# Editing a minibinder against a minor capsid protein

The target was a minor capsid protein from Heyndrickxia, possibly a single domain of it.

Target sequence: MISVQVDIGNIPKRIDKAIAYGLYVTSEQVRKDCNYYIPKDQGTLERSSFQASDLQRGEIVWDTPYARRLYYHPEYNFSKDKNPHARGLWFEEAKATRGSQWRTVAQEGVKRGLDRE

Starting binder: NKKARRLLKKFHRKVDRIAKEELMSVFTPEGVEELEEEEEEEEEEDKKSFGARILLRLLKRRLQRKKKRVERKMKREKKKVERELQ

Here is the predicted structure of the unmutated complex.
Amino acid sequence: MISVQVDIGNIPKRIDKAIAYGLYVTSEQVRKDCNYYIPKDQGTLERSSFQASDLQRGEIVWDTPYARRLYYHPEYNFSKDKNPHARGLWFEEAKATRGSQWRTVAQEGVKRGLDRE
Amino acid sequence: NKKARRLLKKFHRKVDRIAKEELMSVFTPEGVEELEEEEEEEEEEDKKSFGARILLRLLKRRLQRKKKRVERKMKREKKKVERELQ
Repeated sequence: MISVQVDIGNIPKRIDKAIAYGLYVTSEQVRKDCNYYIPKDQGTLERSSFQASDLQRGEIVWDTPYARRLYYHPEYNFSKDKNPHARGLWFEEAKATRGSQWRTVAQEGVKRGLDRE
Repeated sequence: NKKARRLLKKFHRKVDRIAKEELMSVFTPEGVEELEEEEEEEEEEDKKSFGARILLRLLKRRLQRKKKRVERKMKREKKKVERELQ
């Protein structure tokens, strides 16, 4: 008796790559859309999101000692000199404004990653 | 043999379709609604990501769940083709 085996190929690996790519491009867009609202003087808060984030893992972090204070106090009078859009709760505002675009970016990223064979 | 090559081409096309359908189901209106419901239920110690990590983690988790579903469907299709080739 001869047993026949069919090779699945690299489909699971292709799926992993597609998911990773979709997550990366989505994370990049989310960071950009949040930073549109970032309180800004010398740019340290925004810059920390580039230094502390791990977009490959979907981790976006604003890593300064004062980040939580500024985020959770939208009633503060934020300077508009360097960023006229500065505010607290910047993730919530970006999501409310751009959430549908994030989903589109994610969908197209996963699709493009899957079609790349 | 021609029959074997034809069956394998059909198998690979079907698996590609299954993978696309399962992964894209995350982005249908129903899939998006489920993601939003999970996001509202999630609570996370804030590590200065203010919700962005939750959103992206849930998206990744749903896609990985679909990957496992694709793998199960692939295994069933593989067995069907193997029986047809014997």

All structures and binding changes described here were predicted by computation, not observed in experiments.

## Trial 1: D16R and K20F

What D16R and K20F did to predicted binding was leave it about as it was. In binder helix 1, Arg16 replaced a salt bridge to target Arg14 with like charges close together, while Phe20 settled against target Lys111 and Leu114. The effects may have cancelled. The template, meaning the best design so far, remained the starting binder.

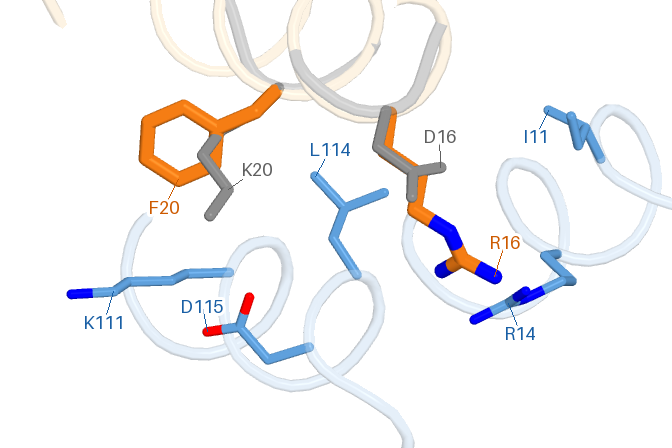
D16R and K20F near target Arg14, Lys111 and Leu114, with old side chains gray, new ones orange and target residues blue. Only one of the repeated predictions is pictured each time, with dashes for its possible hydrogen bonds; only those that persist from model to model count as bonds in the text.

## Trial 2: L56E

What L56E produced was weaker predicted binding, and it was discarded. Leu56, in binder helix 3, had rested against target Leu23, Thr26, Ser27, Gly58 and Ile60; glutamate kept only Ser27 and Gly58. This largely nonpolar patch probably could not repay the cost of stripping water from a charge.

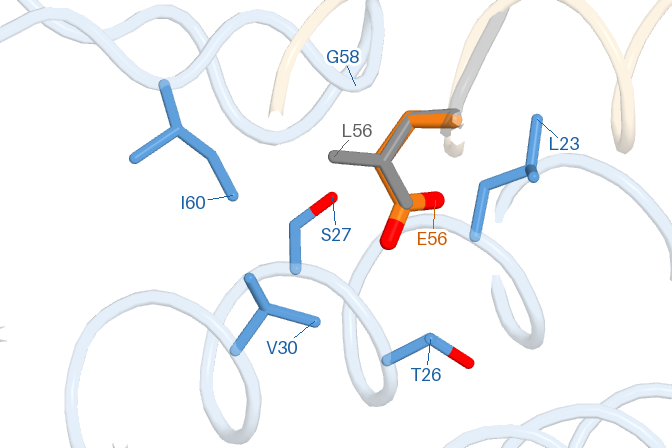
L56E among target Leu23, Thr26, Ser27, Gly58 and Ile60.

## Trial 3: L8Y

When L8Y was put into the binder, computed affinity held. In helix 1, tyrosine kept leucine's contact with target Val6 and also reached Asp7, without evident benefit. The template kept Leu8.

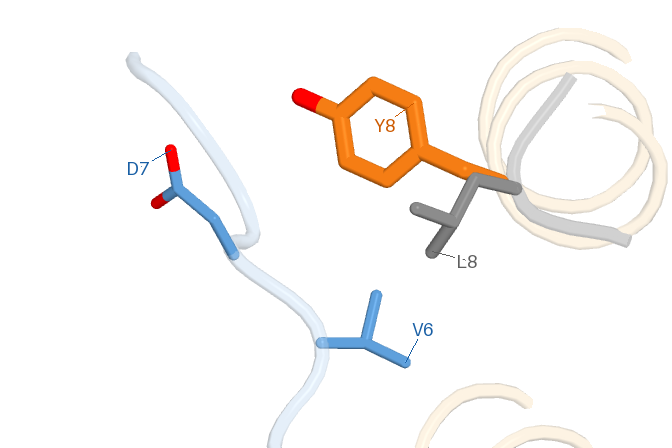
L8Y beside target Val6 and Asp7.

## Trial 4: L56M

Modelled binding, given L56M, stayed level. Methionine covered leucine's patch except for target Ile60, suggesting that a flexible nonpolar chain suited the site better than glutamate. The template was unchanged.

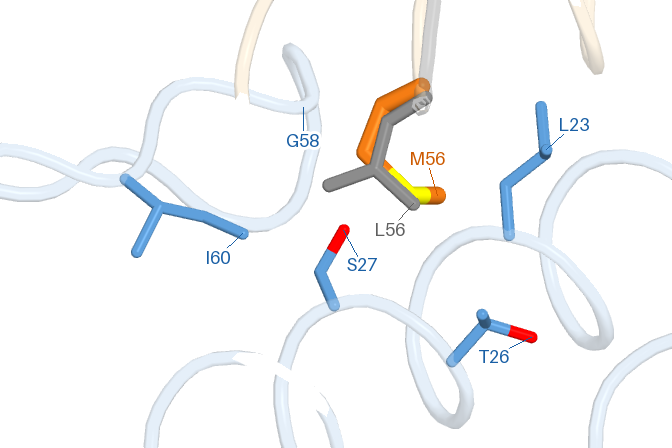
L56M among target Leu23, Thr26, Ser27, Gly58 and Ile60.

## Trial 5: F50K

With F50K applied, predicted binding was reduced, and the edit was dropped. Phe50, in the binder's loop, had nestled among target Trp62, Ala67, Arg68, Tyr71, Tyr72 and Trp90. Lysine found no lasting contact, probably being a poor substitute for a ring in this aromatic pocket. Binder Lys48 also lost its links to target Trp62 and Asp63.

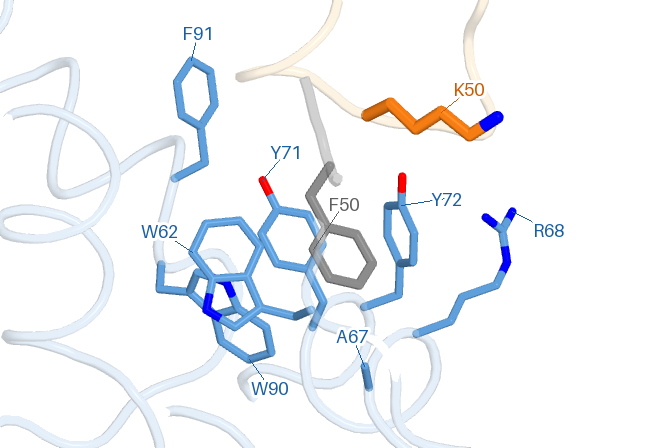
F50K with target Trp62, Tyr71, Tyr72 and Trp90.

## Trial 6: Q64R and K67L

Once Q64R and K67L were made, the modelled interaction was strengthened, and both entered the template. In binder helix 3, Gln64 had only grazed the target, but Arg64 took over Lys67's salt bridge to target Asp16. Leu67 lay against target Ile15, Asp16 and Ile19. Dividing charge pairing and nonpolar packing between separate residues may have helped, though neither edit was tested alone.

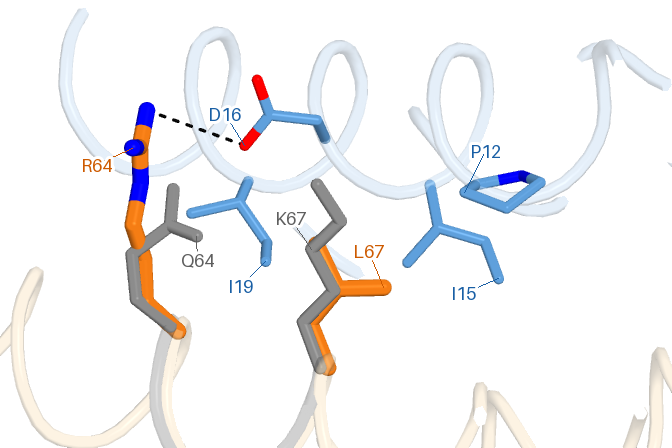
Q64R and K67L near target Pro12, Ile15, Asp16 and Ile19.

## Trial 7: L8Y

What L8Y did on the new template was leave predicted binding much the same, so it was not kept. This time tyrosine gave up leucine's contact with target Val6 and held no other, suggesting that binder position 8 contributed little.

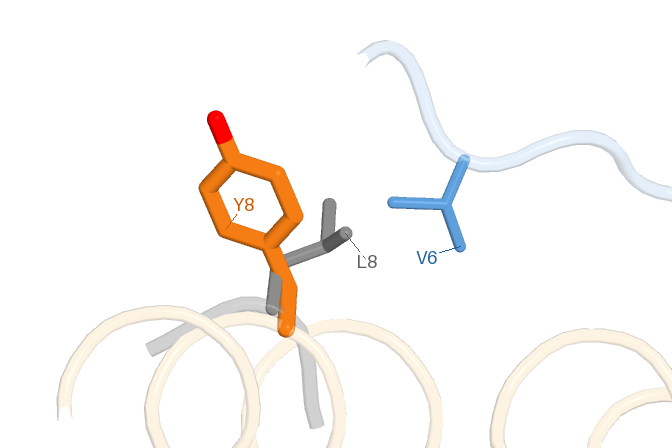
L8Y with target Val6.

## Trial 8: L55Y

What L55Y produced was essentially unaltered computed binding. In binder helix 3, tyrosine retained leucine's contacts with target Phe91 and Trp102 and added Lys95. There seemed to be room for a ring but no reward, and the template kept Leu55.

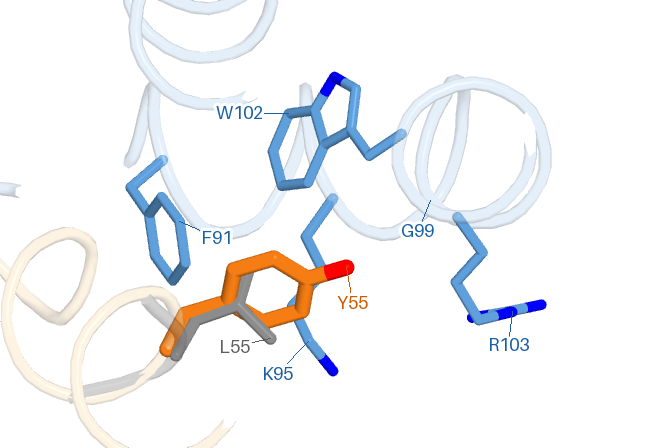
L55Y beside target Phe91, Lys95 and Trp102.

## Trial 9: F27Q and F50M

When F27Q and F50M were put into the binder, predicted affinity fell steeply, and both were rejected. Phe27 in helix 1 had leaned on target Ala106 and Gln107, while Phe50 had occupied the aromatic pocket. The variant could not be placed reliably, so its contacts were unknown, and neither lost ring could be blamed alone.

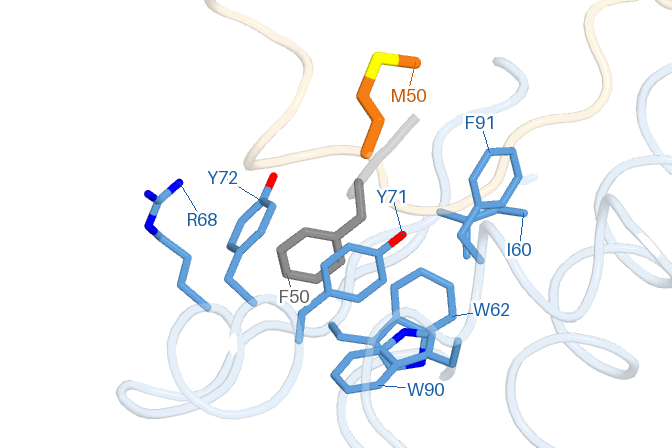
F50M, with the variant overlaid on the earlier pose, near target Trp62, Tyr71 and Trp90.

## Trial 10: G51W and R53Q

Modelled binding, given G51W and R53Q, dropped, and the template stood. Early in binder helix 3, Gly51 had skimmed target Phe91, yet tryptophan found no stable partner. Gln53 only brushed target Glu59, where arginine had packed. Binder Lys48 lost its bonds to target Trp62, Asp63 and Thr64, so the pair may have disturbed the adjoining loop.

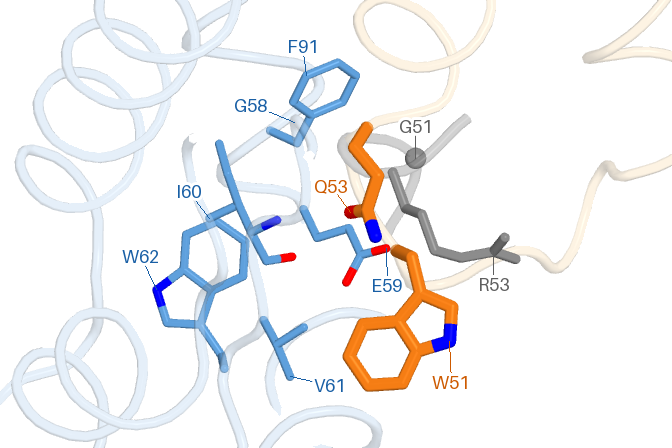
G51W and R53Q with target Glu59, Ile60, Trp62 and Phe91.

## Trial 11: F27P and R64I

With F27P and R64I applied, expected binding was greatly reduced, and neither was retained. Binder Pro27 lost the ring's contacts with target Ala106 and Gln107, while Ile64 traded the salt bridge to target Asp16 for contact with Ile19. The whole binder shifted. Proline tends to disrupt helices, but its share of the damage was not isolated.

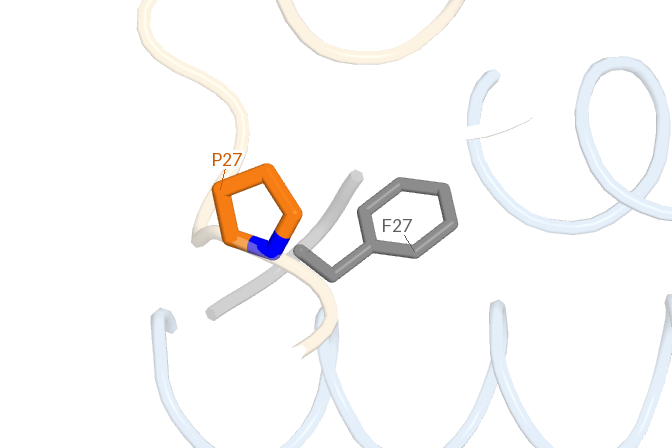
F27P, with the old binder overlaid on the new pose and no target residue close enough to draw.

## Trial 12: A19N and L56F

Once A19N and L56F were made, the predicted interaction was severely undermined, and the template stayed. Binder Ala19 had touched target Ile15, and Leu56 the patch around target Ile60. No trustworthy arrangement emerged to explain the loss. Added polarity at 19 or rigid bulk at 56 could have been responsible.

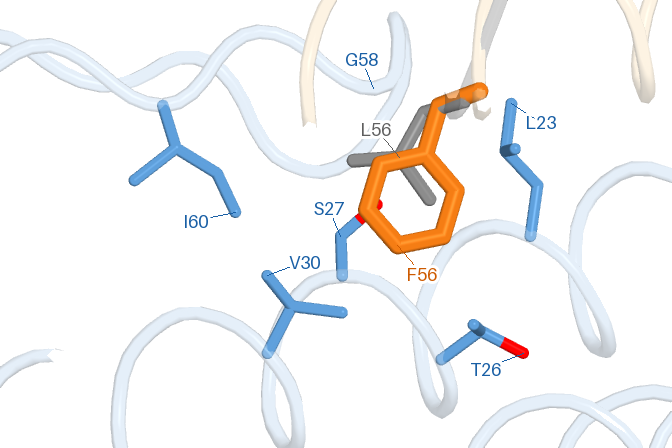
L56F, with the variant overlaid on the earlier pose, among target Leu23, Thr26, Ser27 and Ile60.

## Trial 13: F50L

What F50L did to computed binding was weaken it, so Phe50 stayed. Leucine reached only target Tyr71 and Tyr72, losing Trp62, Ala67, Arg68 and Trp90, and binder Lys48 again lost its polar bonds. In this template, the smaller side chain seemed to seat the loop less well.

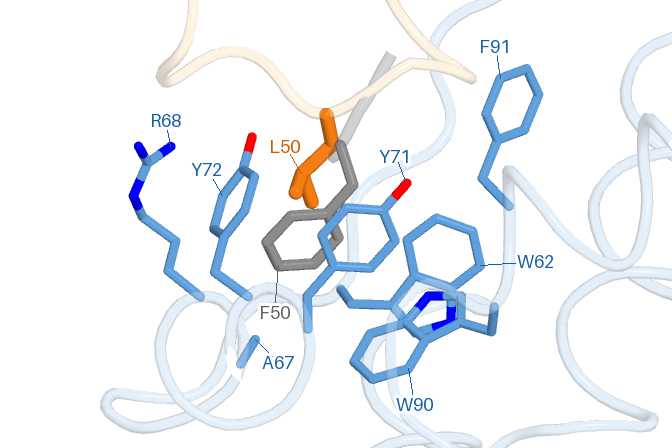
F50L with target Trp62, Tyr71, Tyr72 and Trp90.

## Trial 14: G51L

What G51L produced was far weaker predicted binding, and it was discarded. Binder Gly51 had lain near target Phe91; leucine made no persistent contact, and binder Lys48 lost its bonds to target Trp62 and Asp63. Together with trial 10, this suggested little room for bulk at position 51.

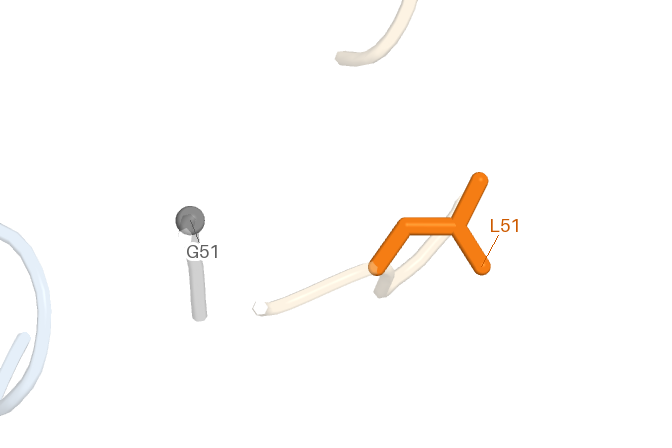
G51L, with the old binder overlaid on the new pose and no target residue within drawing range.

## Trial 15: R53S

When R53S was put into the binder, modelled affinity rose, and the edit joined the template. Arginine had rested against target Glu59, whereas serine formed a hydrogen bond to the backbone of target Ile60. A short side chain loses little freedom in making such a bond, which may explain the gain.

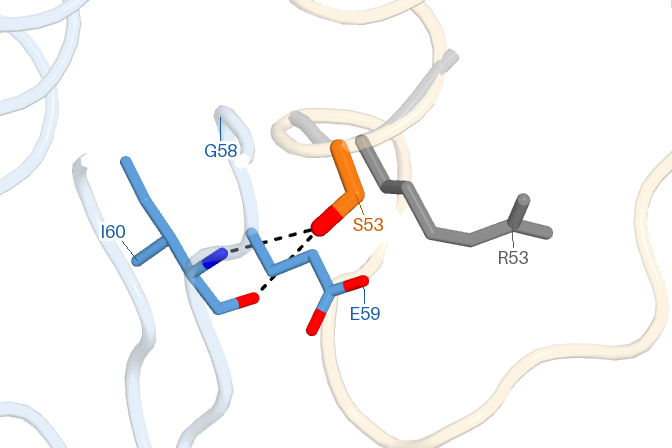
R53S beside target Gly58, Glu59 and Ile60.

## Trial 16: K47E and F50L

Predicted binding, given K47E and F50L, stayed level, and neither was adopted. Binder loop residue 47 went from grazing target Val61 to grazing Arg68. Leu50 now touched target Trp62 as well as Tyr71 and Tyr72. Either Glu47 or the template's new Ser53 may have made leucine more tolerable than in trial 13.

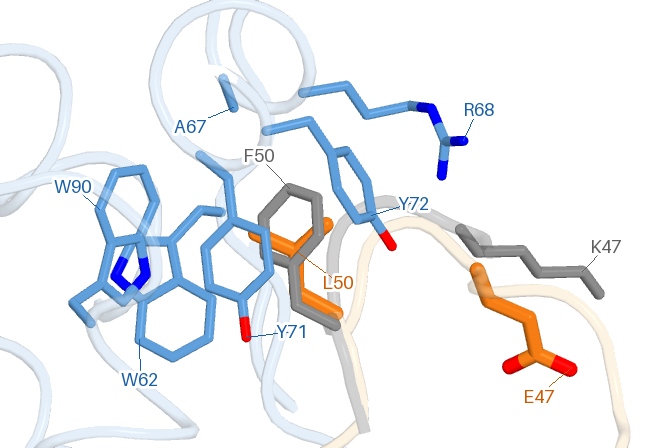
K47E and F50L with target Trp62, Arg68, Tyr71 and Tyr72.

## Trial 17: K48E

With K48E applied, computed binding was enhanced, and the edit was kept. Binder Lys48 had bonded to target Trp62, Asp63 and Thr64; now binder Glu48 and Lys47 instead made backbone hydrogen bonds to target Arg68. Negative charge may have suited that arginine's surroundings, although no salt bridge appeared. Binder Phe50 lost contact with target Ala67, Arg68 and Tyr72, so the contacts explained the gain only partly.

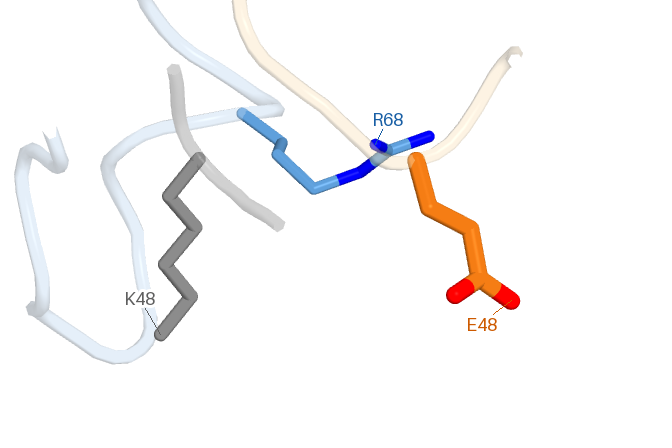
K48E near target Arg68, with the old binder overlaid on the new pose.

## The resulting design

The best design carried K48E, R53S, Q64R and K67L, and was predicted to bind far better than the starting binder.

Final sequence: NKKARRLLKKFHRKVDRIAKEELMSVFTPEGVEELEEEEEEEEEEDKESFGASILLRLLKRRLRRKLKRVERKMKREKKKVERELQ

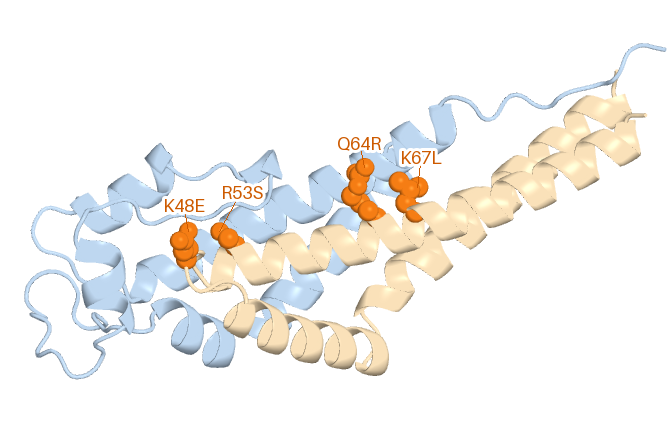
The final complex, with the target pale blue, the binder pale orange and the side chains that differ from the start as orange spheres.

## What this target wants from a binder

The predictions favored nonpolar anchors: Phe50 against target Trp62 and Tyr71, and leucine or methionine at binder position 56. Binder Leu23, Met24 and Phe27 covered the target helix around Val110, and binder Ala52 and Leu55 met target Phe91. Binder Met74, Val81 and Leu85 followed the target's N-terminal stretch, though these were never edited.

Around that core, the predictions favored serine at binder position 53 to bond with the target's backbone, glutamate at 48 near target Arg68, and the binder pair Arg64 and Leu67 to serve target Asp16 and its neighboring isoleucines. Tyrosine at binder position 8 or 55 added nothing evident.

They disfavored lysine at binder position 50, glutamate at 56 and bulk in place of Gly51, while leucine at 50 was tolerated in only one context. Replacing Phe27, or combining A19N with L56F, also looked risky, though those large predicted losses came only from paired edits.